# A nanobody interface on a Maritalea DUF3224 protein

## The covered surface

The binder, a nanobody (VHH), covered a patch of beta strands and adjoining loops on a DUF3224 domain-containing protein from Maritalea. This surface offered aromatic rings, charged side chains and exposed backbone. All structures and binding outcomes described here were computational predictions, and none was measured.

Target sequence, possibly one domain of the protein: MKLSGTYTHFAWDETVVKQINDQQKLSEALVKEEFDGDLKGSASIKMQIFYCEEGTAQYHGFRLFNGTLKGEQGTLTILETGTWTKDKATTNWQIVEGSGTGAFEGATGNGGYEAGHTKQVDWHLELTR

Starting nanobody: QVQLVESGGGLVQPGGSLRLSCAASGIIGNIRGMGWYRQAPGKQRELVARSLYGSLTSYADSVKGRFTISRDNDKSTVYLQMNSLKPEDTAVYYCNIDWYNNNTKKVEDSWGQGTQVTVSS

The predicted pose of the binder on its target:
Amino acid sequence: MKLSGTYTHFAWDETVVKQINDQQKLSEALVKEEFDGDLKGSASIKMQIFYCEEGTAQYHGFRLFNGTLKGEQGTLTILETGTWTKDKATTNWQIVEGSGTGAFEGATGNGGYEAGHTKQVDWHLELTR
Amino acid sequence: QVQLVESGGGLVQPGGSLRLSCAASGIIGNIRGMGWYRQAPGKQRELVARSLYGSLTSYADSVKGRFTISRDNDKSTVYLQMNSLKPEDTAVYYCNIDWYNNNTKKVEDSWGQGTQVTVSS
Repeated sequence: MKLSGTYTHFAWDETVVKQINDQQKLSEALVKEEFDGDLKGSASIKMQIFYCEEGTAQYHGFRLFNGTLKGEQGTLTILETGTWTKDKATTNWQIVEGSGTGAFEGATGNGGYEAGHTKQVDWHLELTR
Repeated sequence: QVQLVESGGGLVQPGGSLRLSCAASGIIGNIRGMGWYRQAPGKQRELVARSLYGSLTSYADSVKGRFTISRDNDKSTVYLQMNSLKPEDTAVYYCNIDWYNNNTKKVEDSWGQGTQVTVSS
């Protein structure tokens, strides 16, 4: 099934793990998010972010979603990987096989988003169960 | 009530420097991004520089290498260091914040009243 919706981050707690030089560092972040659309509820993502050149980064993390799939309650874990360049995030999602509960039992799939400095992120996810 | 207080504008000679600051107060929620826009007479408002959580920044091409954005999250304050100023930088500079309102659960924009920067000999 093809799913779409939005999310908005509302808390971003980031800590520098290692400063390498003036431009390069590794950070960790805990980001809290509100989802709407085909997935409605809340999520947290724990990320590692590597800042390389000015205005660029690579990141990965596990997003823990808790909410509804078109009104049916469950939980789901999504692996996120992506890059930030030229003021745009390009992100790939992969459902962690075996992570789904309730509405997400047996769920697999992938999706992602592209987003700039926007109030909300427009995402897509193809889910199979 | 959200208030943005800008300071640091003024008249400066070409090649000079100015430092703008903008302090935000009355936020019931989380600040997401802070930045500076400018509007010259007869032109549309344009992004100058923006900071998201301190580490991700963007700059207009015309100011890269001359302007530096920074922020102090503890004071909810954003700064713009403007070096090597040119007559083309003459504009009203507006502070903007993008923030999540805990009461409405929506992202909102708030704008300062603007501060004039004039670069002329």

Residues are numbered sequentially along each chain, without an antibody numbering scheme. Every mutation was in the binder, and each candidate was built on and compared with the working design, the best one up to that point.

## The target's His9 strand and its flanks

The first candidate was p.Arg32Asp/p.Tyr53His. In CDR1, Arg32 had hydrogen-bonded to the backbone of target His9, Thr118 and Lys119, while Tyr53 in CDR2 lay against target His9 and Trp12. The variant had far lower predicted affinity than the starting design and was discarded. No reliable complex emerged. Aspartate is short and cannot donate hydrogen bonds as arginine does, which may have mattered, although the histidine could also have contributed.

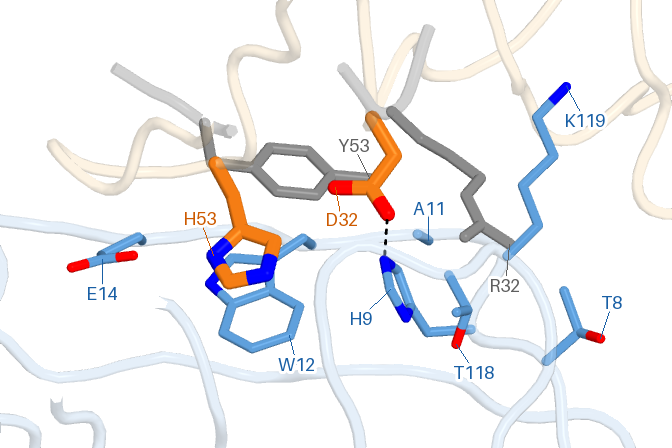
The p.Arg32Asp/p.Tyr53His sites near target His9, Trp12 and Lys119, with old side chains gray, new ones orange and target residues blue. Dashes in these pictures mark polar contacts in a single prediction; a bond that most other predictions lack is treated as absent in the text.

In p.Ser58Tyr/p.Val107Tyr, tyrosines replaced a CDR2 serine that hydrogen-bonded to target Asp87 and a CDR3 valine that rested against target Lys119. For this variant, the interface was predicted to bind far worse. Its placement on the target was uncertain, and either ring may have been too bulky for a site previously filled by a small residue.

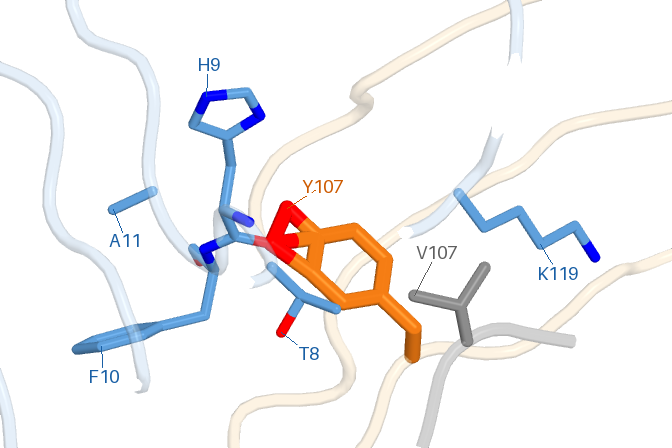
The p.Val107Tyr site beside target Thr8, Phe10 and Lys119.

Next came p.Tyr53Lys/p.Ser55Asn. Tyr53 had contacted target His9 and Trp12, and Ser55 had hydrogen-bonded to target Lys25 and touched Tyr51. Introduced into this binder, the pair was a predicted setback. Lys53 lay along Trp12 and bonded to its backbone, and binder Gly54 gained a backbone hydrogen bond to Tyr51. Asn55, however, only rested against Lys25, so the losses at position 55 may have outweighed those gains.

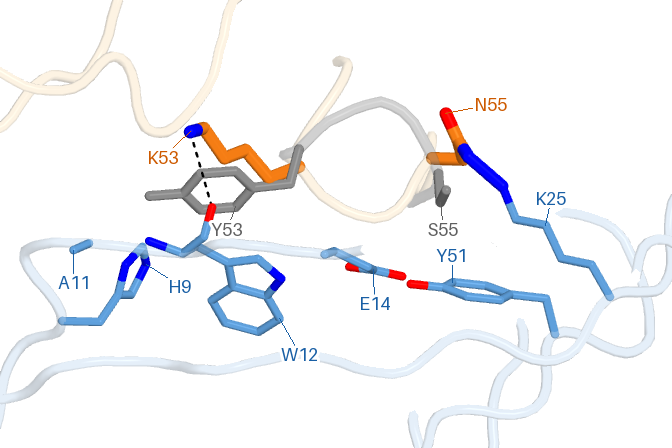
The p.Tyr53Lys/p.Ser55Asn sites among target Trp12, Lys25 and Tyr51.

The p.Arg50Glu/p.Asp109Asn candidate altered CDR2 Arg50, which leaned on target His117, and CDR3 Asp109, which formed a salt bridge with target Lys119. Its predicted affinity was much lower than the working design's, and no dependable binding mode was found. Neutral asparagine cannot form that salt bridge, but the charge reversal at position 50 was an equally possible cause.

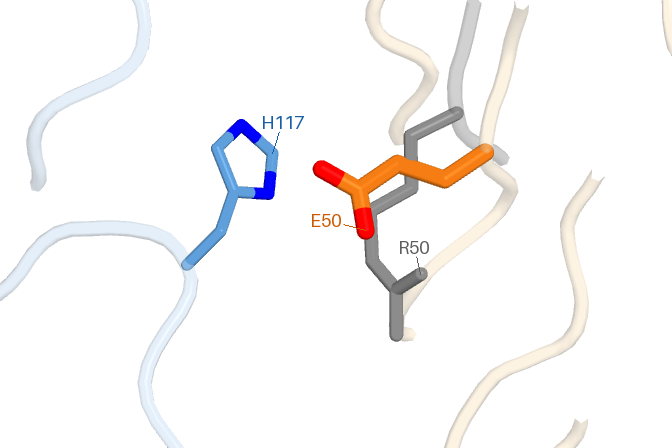
The p.Arg50Glu site next to target His117.

Both mutations in p.Asn30Ile/p.Arg32Leu fell in CDR1. Asn30 had touched target Phe10 and hydrogen-bonded to its backbone, while Arg32 bonded to the backbone of target His9, Thr118 and Lys119. The interface was predicted to bind far worse, and the complex could not be modelled with confidence. Aliphatic side chains would probably have left this stretch of backbone without polar partners.

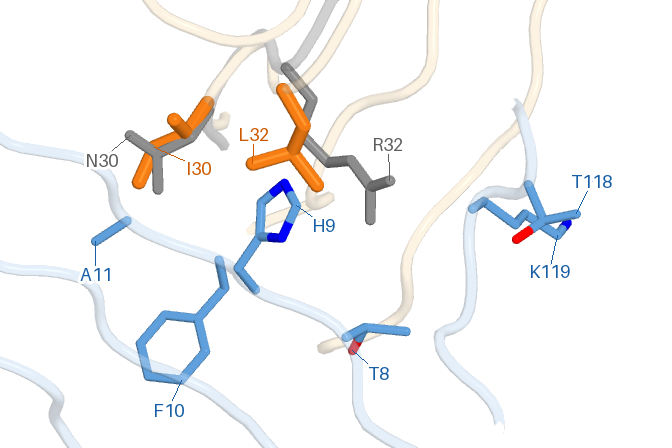
The p.Asn30Ile/p.Arg32Leu sites along target His9, Phe10 and Lys119.

With p.Leu56Ile/p.Val107Met, hydrophobic residues were exchanged for others. Leu56 in CDR2 had sat against target Tyr51 and Trp84, and Val107 against target Lys119. These mutations were a large setback for predicted binding, and the starting design remained the working design. No trustworthy structure was available to explain the result, though it suggested that shape mattered at one or both sites.

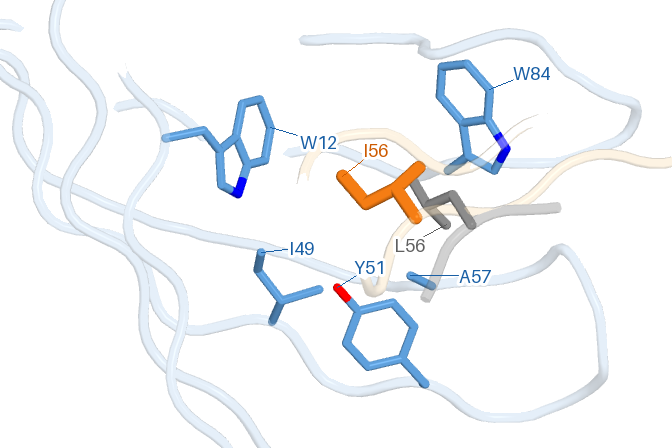
The p.Leu56Ile site near target Tyr51 and Trp84.

## Around target Trp12 and Trp84

The p.Tyr53Ala/p.Gly54Ser candidate changed the tyrosine lying against target His9 and Trp12, together with a glycine that had no steady contact. It had higher predicted affinity and became the working design. Ala53 and Ser54 both touched Trp12. Binder Ser55 gained a backbone hydrogen bond to target Tyr51, Leu56 reached target Gly55, and Arg32 exchanged its bond to the Thr118 backbone for one to Thr8. The small pair may have let CDR2 settle closer, although neither mutation could be credited alone.

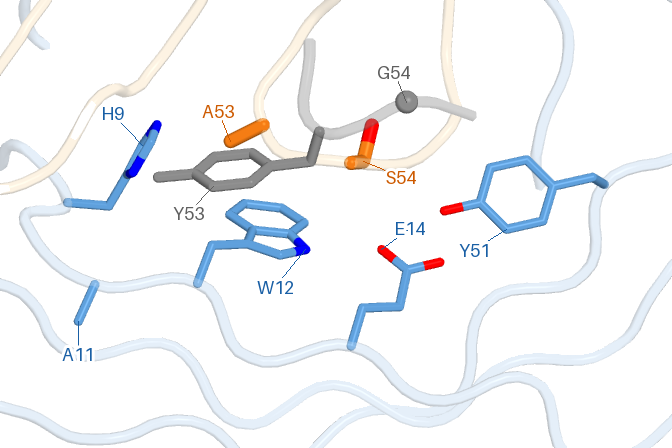
The p.Tyr53Ala/p.Gly54Ser sites beside target His9, Trp12 and Tyr51.

In p.Arg50Ile/p.Ser54Val, branched hydrophobic residues replaced Arg50, now only grazing target His117, and Ser54, which touched target Trp12. The interface was predicted to bind far worse, with no well-defined complex. Valine may have crowded Trp12, or Arg50 may have mattered more than its faint contact implied.

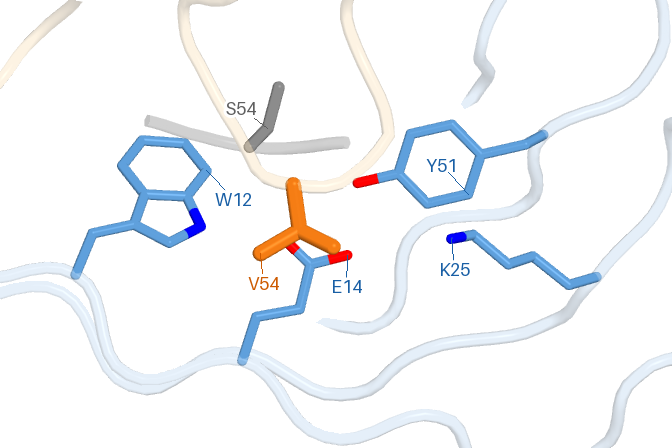
The p.Ser54Val site near target Trp12, Glu14 and Tyr51, with the variant laid onto the earlier design's pose.

Before p.Leu56Arg/p.Thr57Ser, binder Leu56 contacted target Tyr51, Gly55 and Trp84, and binder Thr57 just brushed Gly55. The pair was a setback for predicted binding. Arg56 retained only Trp84, and Ser57 made no lasting contact. Binder Leu52 lost Trp84 and Ser58 lost its bond to Asp87, although Arg32 regained the Thr118 backbone. A long, charged side chain probably fitted this aromatic patch less well than leucine.

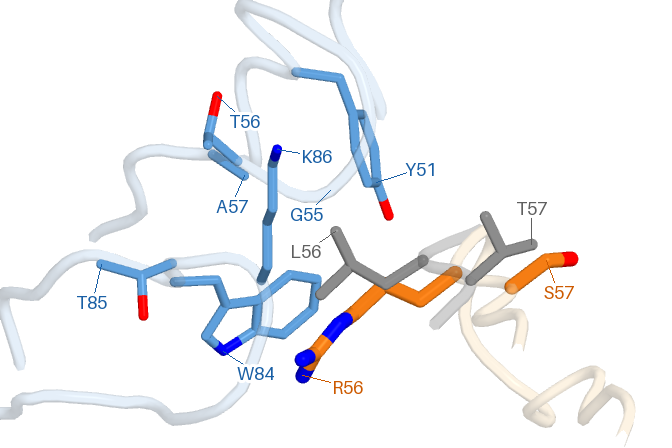
The p.Leu56Arg/p.Thr57Ser sites near target Tyr51, Gly55 and Trp84.

## The target strand from Thr8 to Asp13

The p.Arg32Gly/p.Val107Arg candidate altered two residues near target Thr8. Arg32 had hydrogen-bonded to Thr8 and to the backbone of target His9 and Lys119, while Val107 touched Thr8 and Lys119. Predicted affinity was far lower, and the binder found no convincing position. Glycine removed the side chain available for those bonds, and a new positive charge beside Lys119 may have added repulsion.

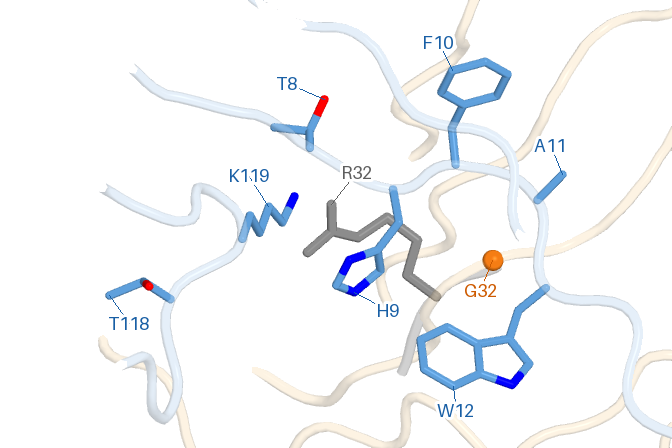
The p.Arg32Gly site facing target Thr8, His9 and Lys119.

In p.Asn30Arg/p.Tyr100Trp, the outgoing asparagine had touched target Phe10 and bonded to its backbone. The outgoing CDR3 tyrosine had also touched Phe10 and hydrogen-bonded to target Glu34. This interface was predicted to bind better, and both mutations were carried forward. Arg30 lay across target Ala11 and formed a salt bridge with Asp13, while Trp100 covered Thr8, Phe10 and Glu34. The charge pair, the broader ring or both apparently more than repaid the lost hydrogen bonds.

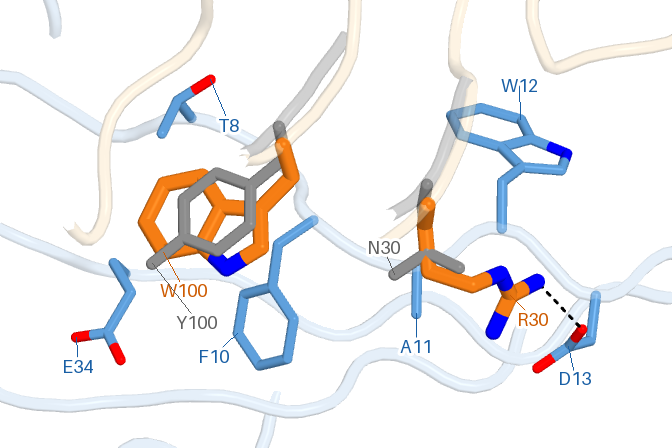
The p.Asn30Arg/p.Tyr100Trp sites along target Thr8, Phe10, Asp13 and Glu34.

## The CDR2 contact patch and neighbouring CDR3

The p.Leu52Ile/p.Leu56Phe candidate replaced both CDR2 leucines. Leu52 had contacted target Trp84 and His117, and Leu56 target Tyr51, Gly55 and Trp84. The pair was a large predicted setback. Ile52 traded Trp84 for Trp12, and Phe56 met Trp12, Ile49, Tyr51 and Trp84. Binder Arg50 and Ser58 gained packing against His117 and Asp87, respectively. However, the Arg32 bond to Thr8, the Ser58 bond to Asp87 and the Ser54 contact with Trp12 disappeared. The new shapes may have shifted the binder at the expense of its polar contacts.

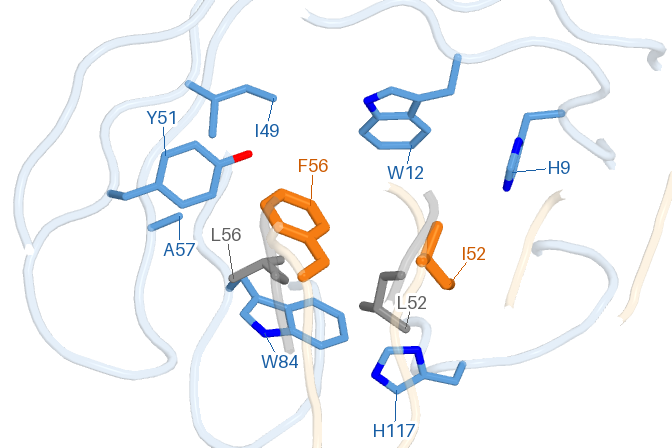
The p.Leu52Ile/p.Leu56Phe sites among target Trp12, Tyr51, Trp84 and His117.

In p.Ser58Tyr/p.Trp100Leu, the binder gave up the serine bonded to target Asp87 and the tryptophan spanning target Thr8, Phe10 and Glu34. The variant had far lower predicted affinity and yielded no reliable complex. Leucine offered less surface than an aromatic ring, but p.Ser58Tyr had now appeared in both this and an earlier poorly ranked candidate, so either could have been responsible.

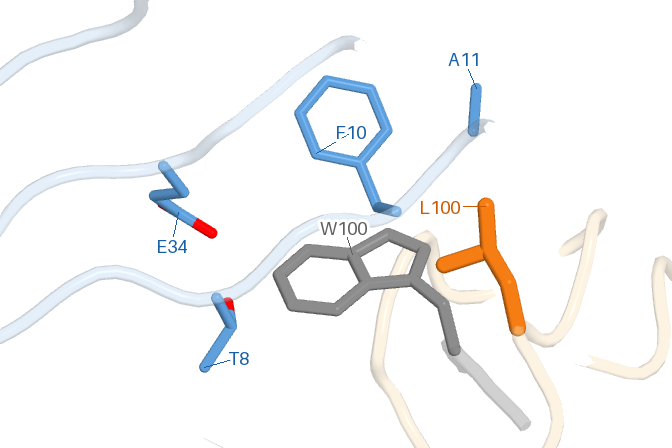
The p.Trp100Leu site near target Thr8, Phe10 and Glu34.

The p.Ser54Gly/p.Asn103Asp candidate restored the glycine where Ser54 touched target Trp12, and changed a CDR3 asparagine with no steady target contact. Its interface was predicted to bind worse. Gly54 only skimmed target Trp12, Glu14 and Tyr51, while binder Ser55 lost a hydrogen bond to Glu14 and Leu56 lost target Gly55. Asp103 made no lasting contact, so a looser CDR2 seemed the likelier cause, though the added charge could not be excluded.

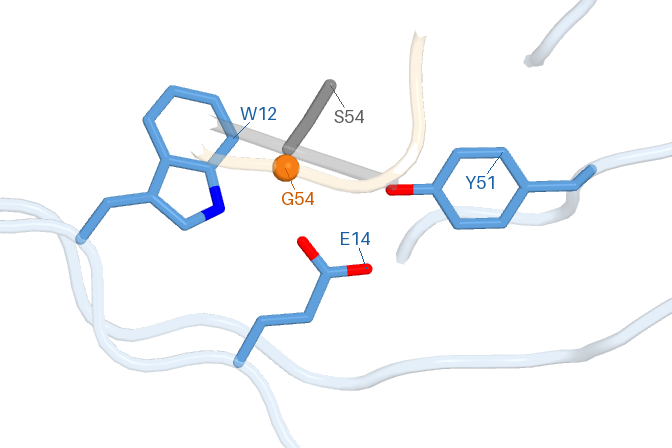
The p.Ser54Gly site beside target Trp12, Glu14 and Tyr51.

For p.Leu52Met/p.Ser55Tyr, the original leucine had contacted target Trp84 and His117. The serine had hydrogen-bonded to target Glu14 and Lys25 and touched Tyr51, to which its backbone also bonded. The pair was an improvement for predicted binding and was retained. Met52 kept the leucine's partners. Tyr55 spread across Glu14, Val16, Lys25, Ser27 and Tyr51, bonded to the Glu14 backbone and preserved the backbone bond to Tyr51. Binder Arg50 firmed up against His117, and Leu56 reached target Ala57. The ring's wider coverage was a plausible explanation, but was not tested apart from the methionine.

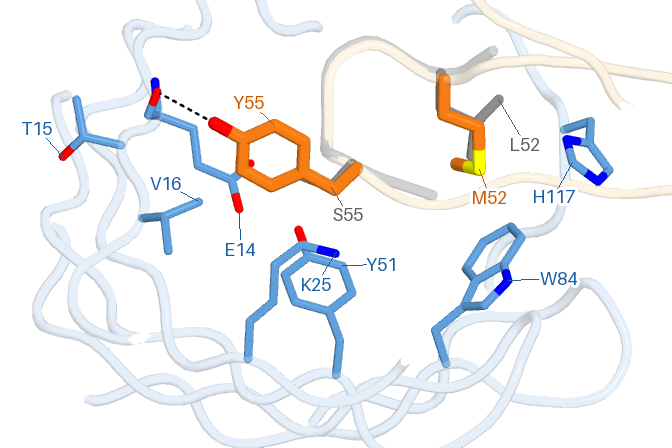
The p.Leu52Met/p.Ser55Tyr sites among target Glu14, Val16, Lys25, Tyr51 and Trp84.

## The assembled interface

The best design overall carried p.Asn30Arg/p.Leu52Met/p.Tyr53Ala/p.Gly54Ser/p.Ser55Tyr/p.Tyr100Trp. It was predicted to bind far better than the starting nanobody, with a confidently modelled interface.

Final sequence: QVQLVESGGGLVQPGGSLRLSCAASGIIGRIRGMGWYRQAPGKQRELVARSMASYLTSYADSVKGRFTISRDNDKSTVYLQMNSLKPEDTAVYYCNIDWWNNNTKKVEDSWGQGTQVTVSS

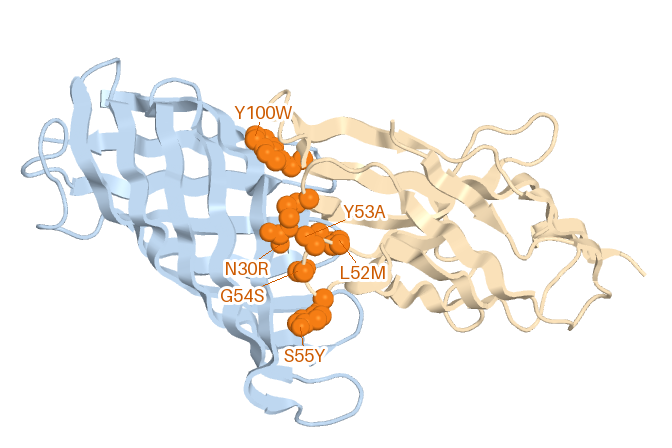
The whole final complex, with the target pale blue, the binder pale orange and side chains that differ from the start as orange spheres.

## What this surface asks of a binder

Along the target's Thr8 to Asp13 strand, the predictions favored long hydrogen-bond donors. Binder Arg32 engaged Thr8 and the backbone of His9 and Lys119, while Arg30 paired with Asp13 and bonded to the Trp12 backbone. Beside them, the models favored a broad aromatic at binder position 100, over target Thr8 and Phe10, and compact Val107 and acidic Asp109 at target Lys119.

In CDR2, they favored small Ala53 and Ser54 against target Trp12, followed by a tyrosine at 55 reaching from target Glu14 to Tyr51. Met52 and Leu56 supplied hydrophobic contact around target Trp84, with Arg50 beside target His117 and Ser58 bonded to target Asp87.

Because mutations were always paired, individual preferences remained inferences. With that limit, the predictions argued against removing Arg32 or Arg50, neutralizing Asp109, enlarging residues 58 or 107, placing glycine or valine at 54 or leucine at 100, and replacing Leu56 with isoleucine, arginine or phenylalanine.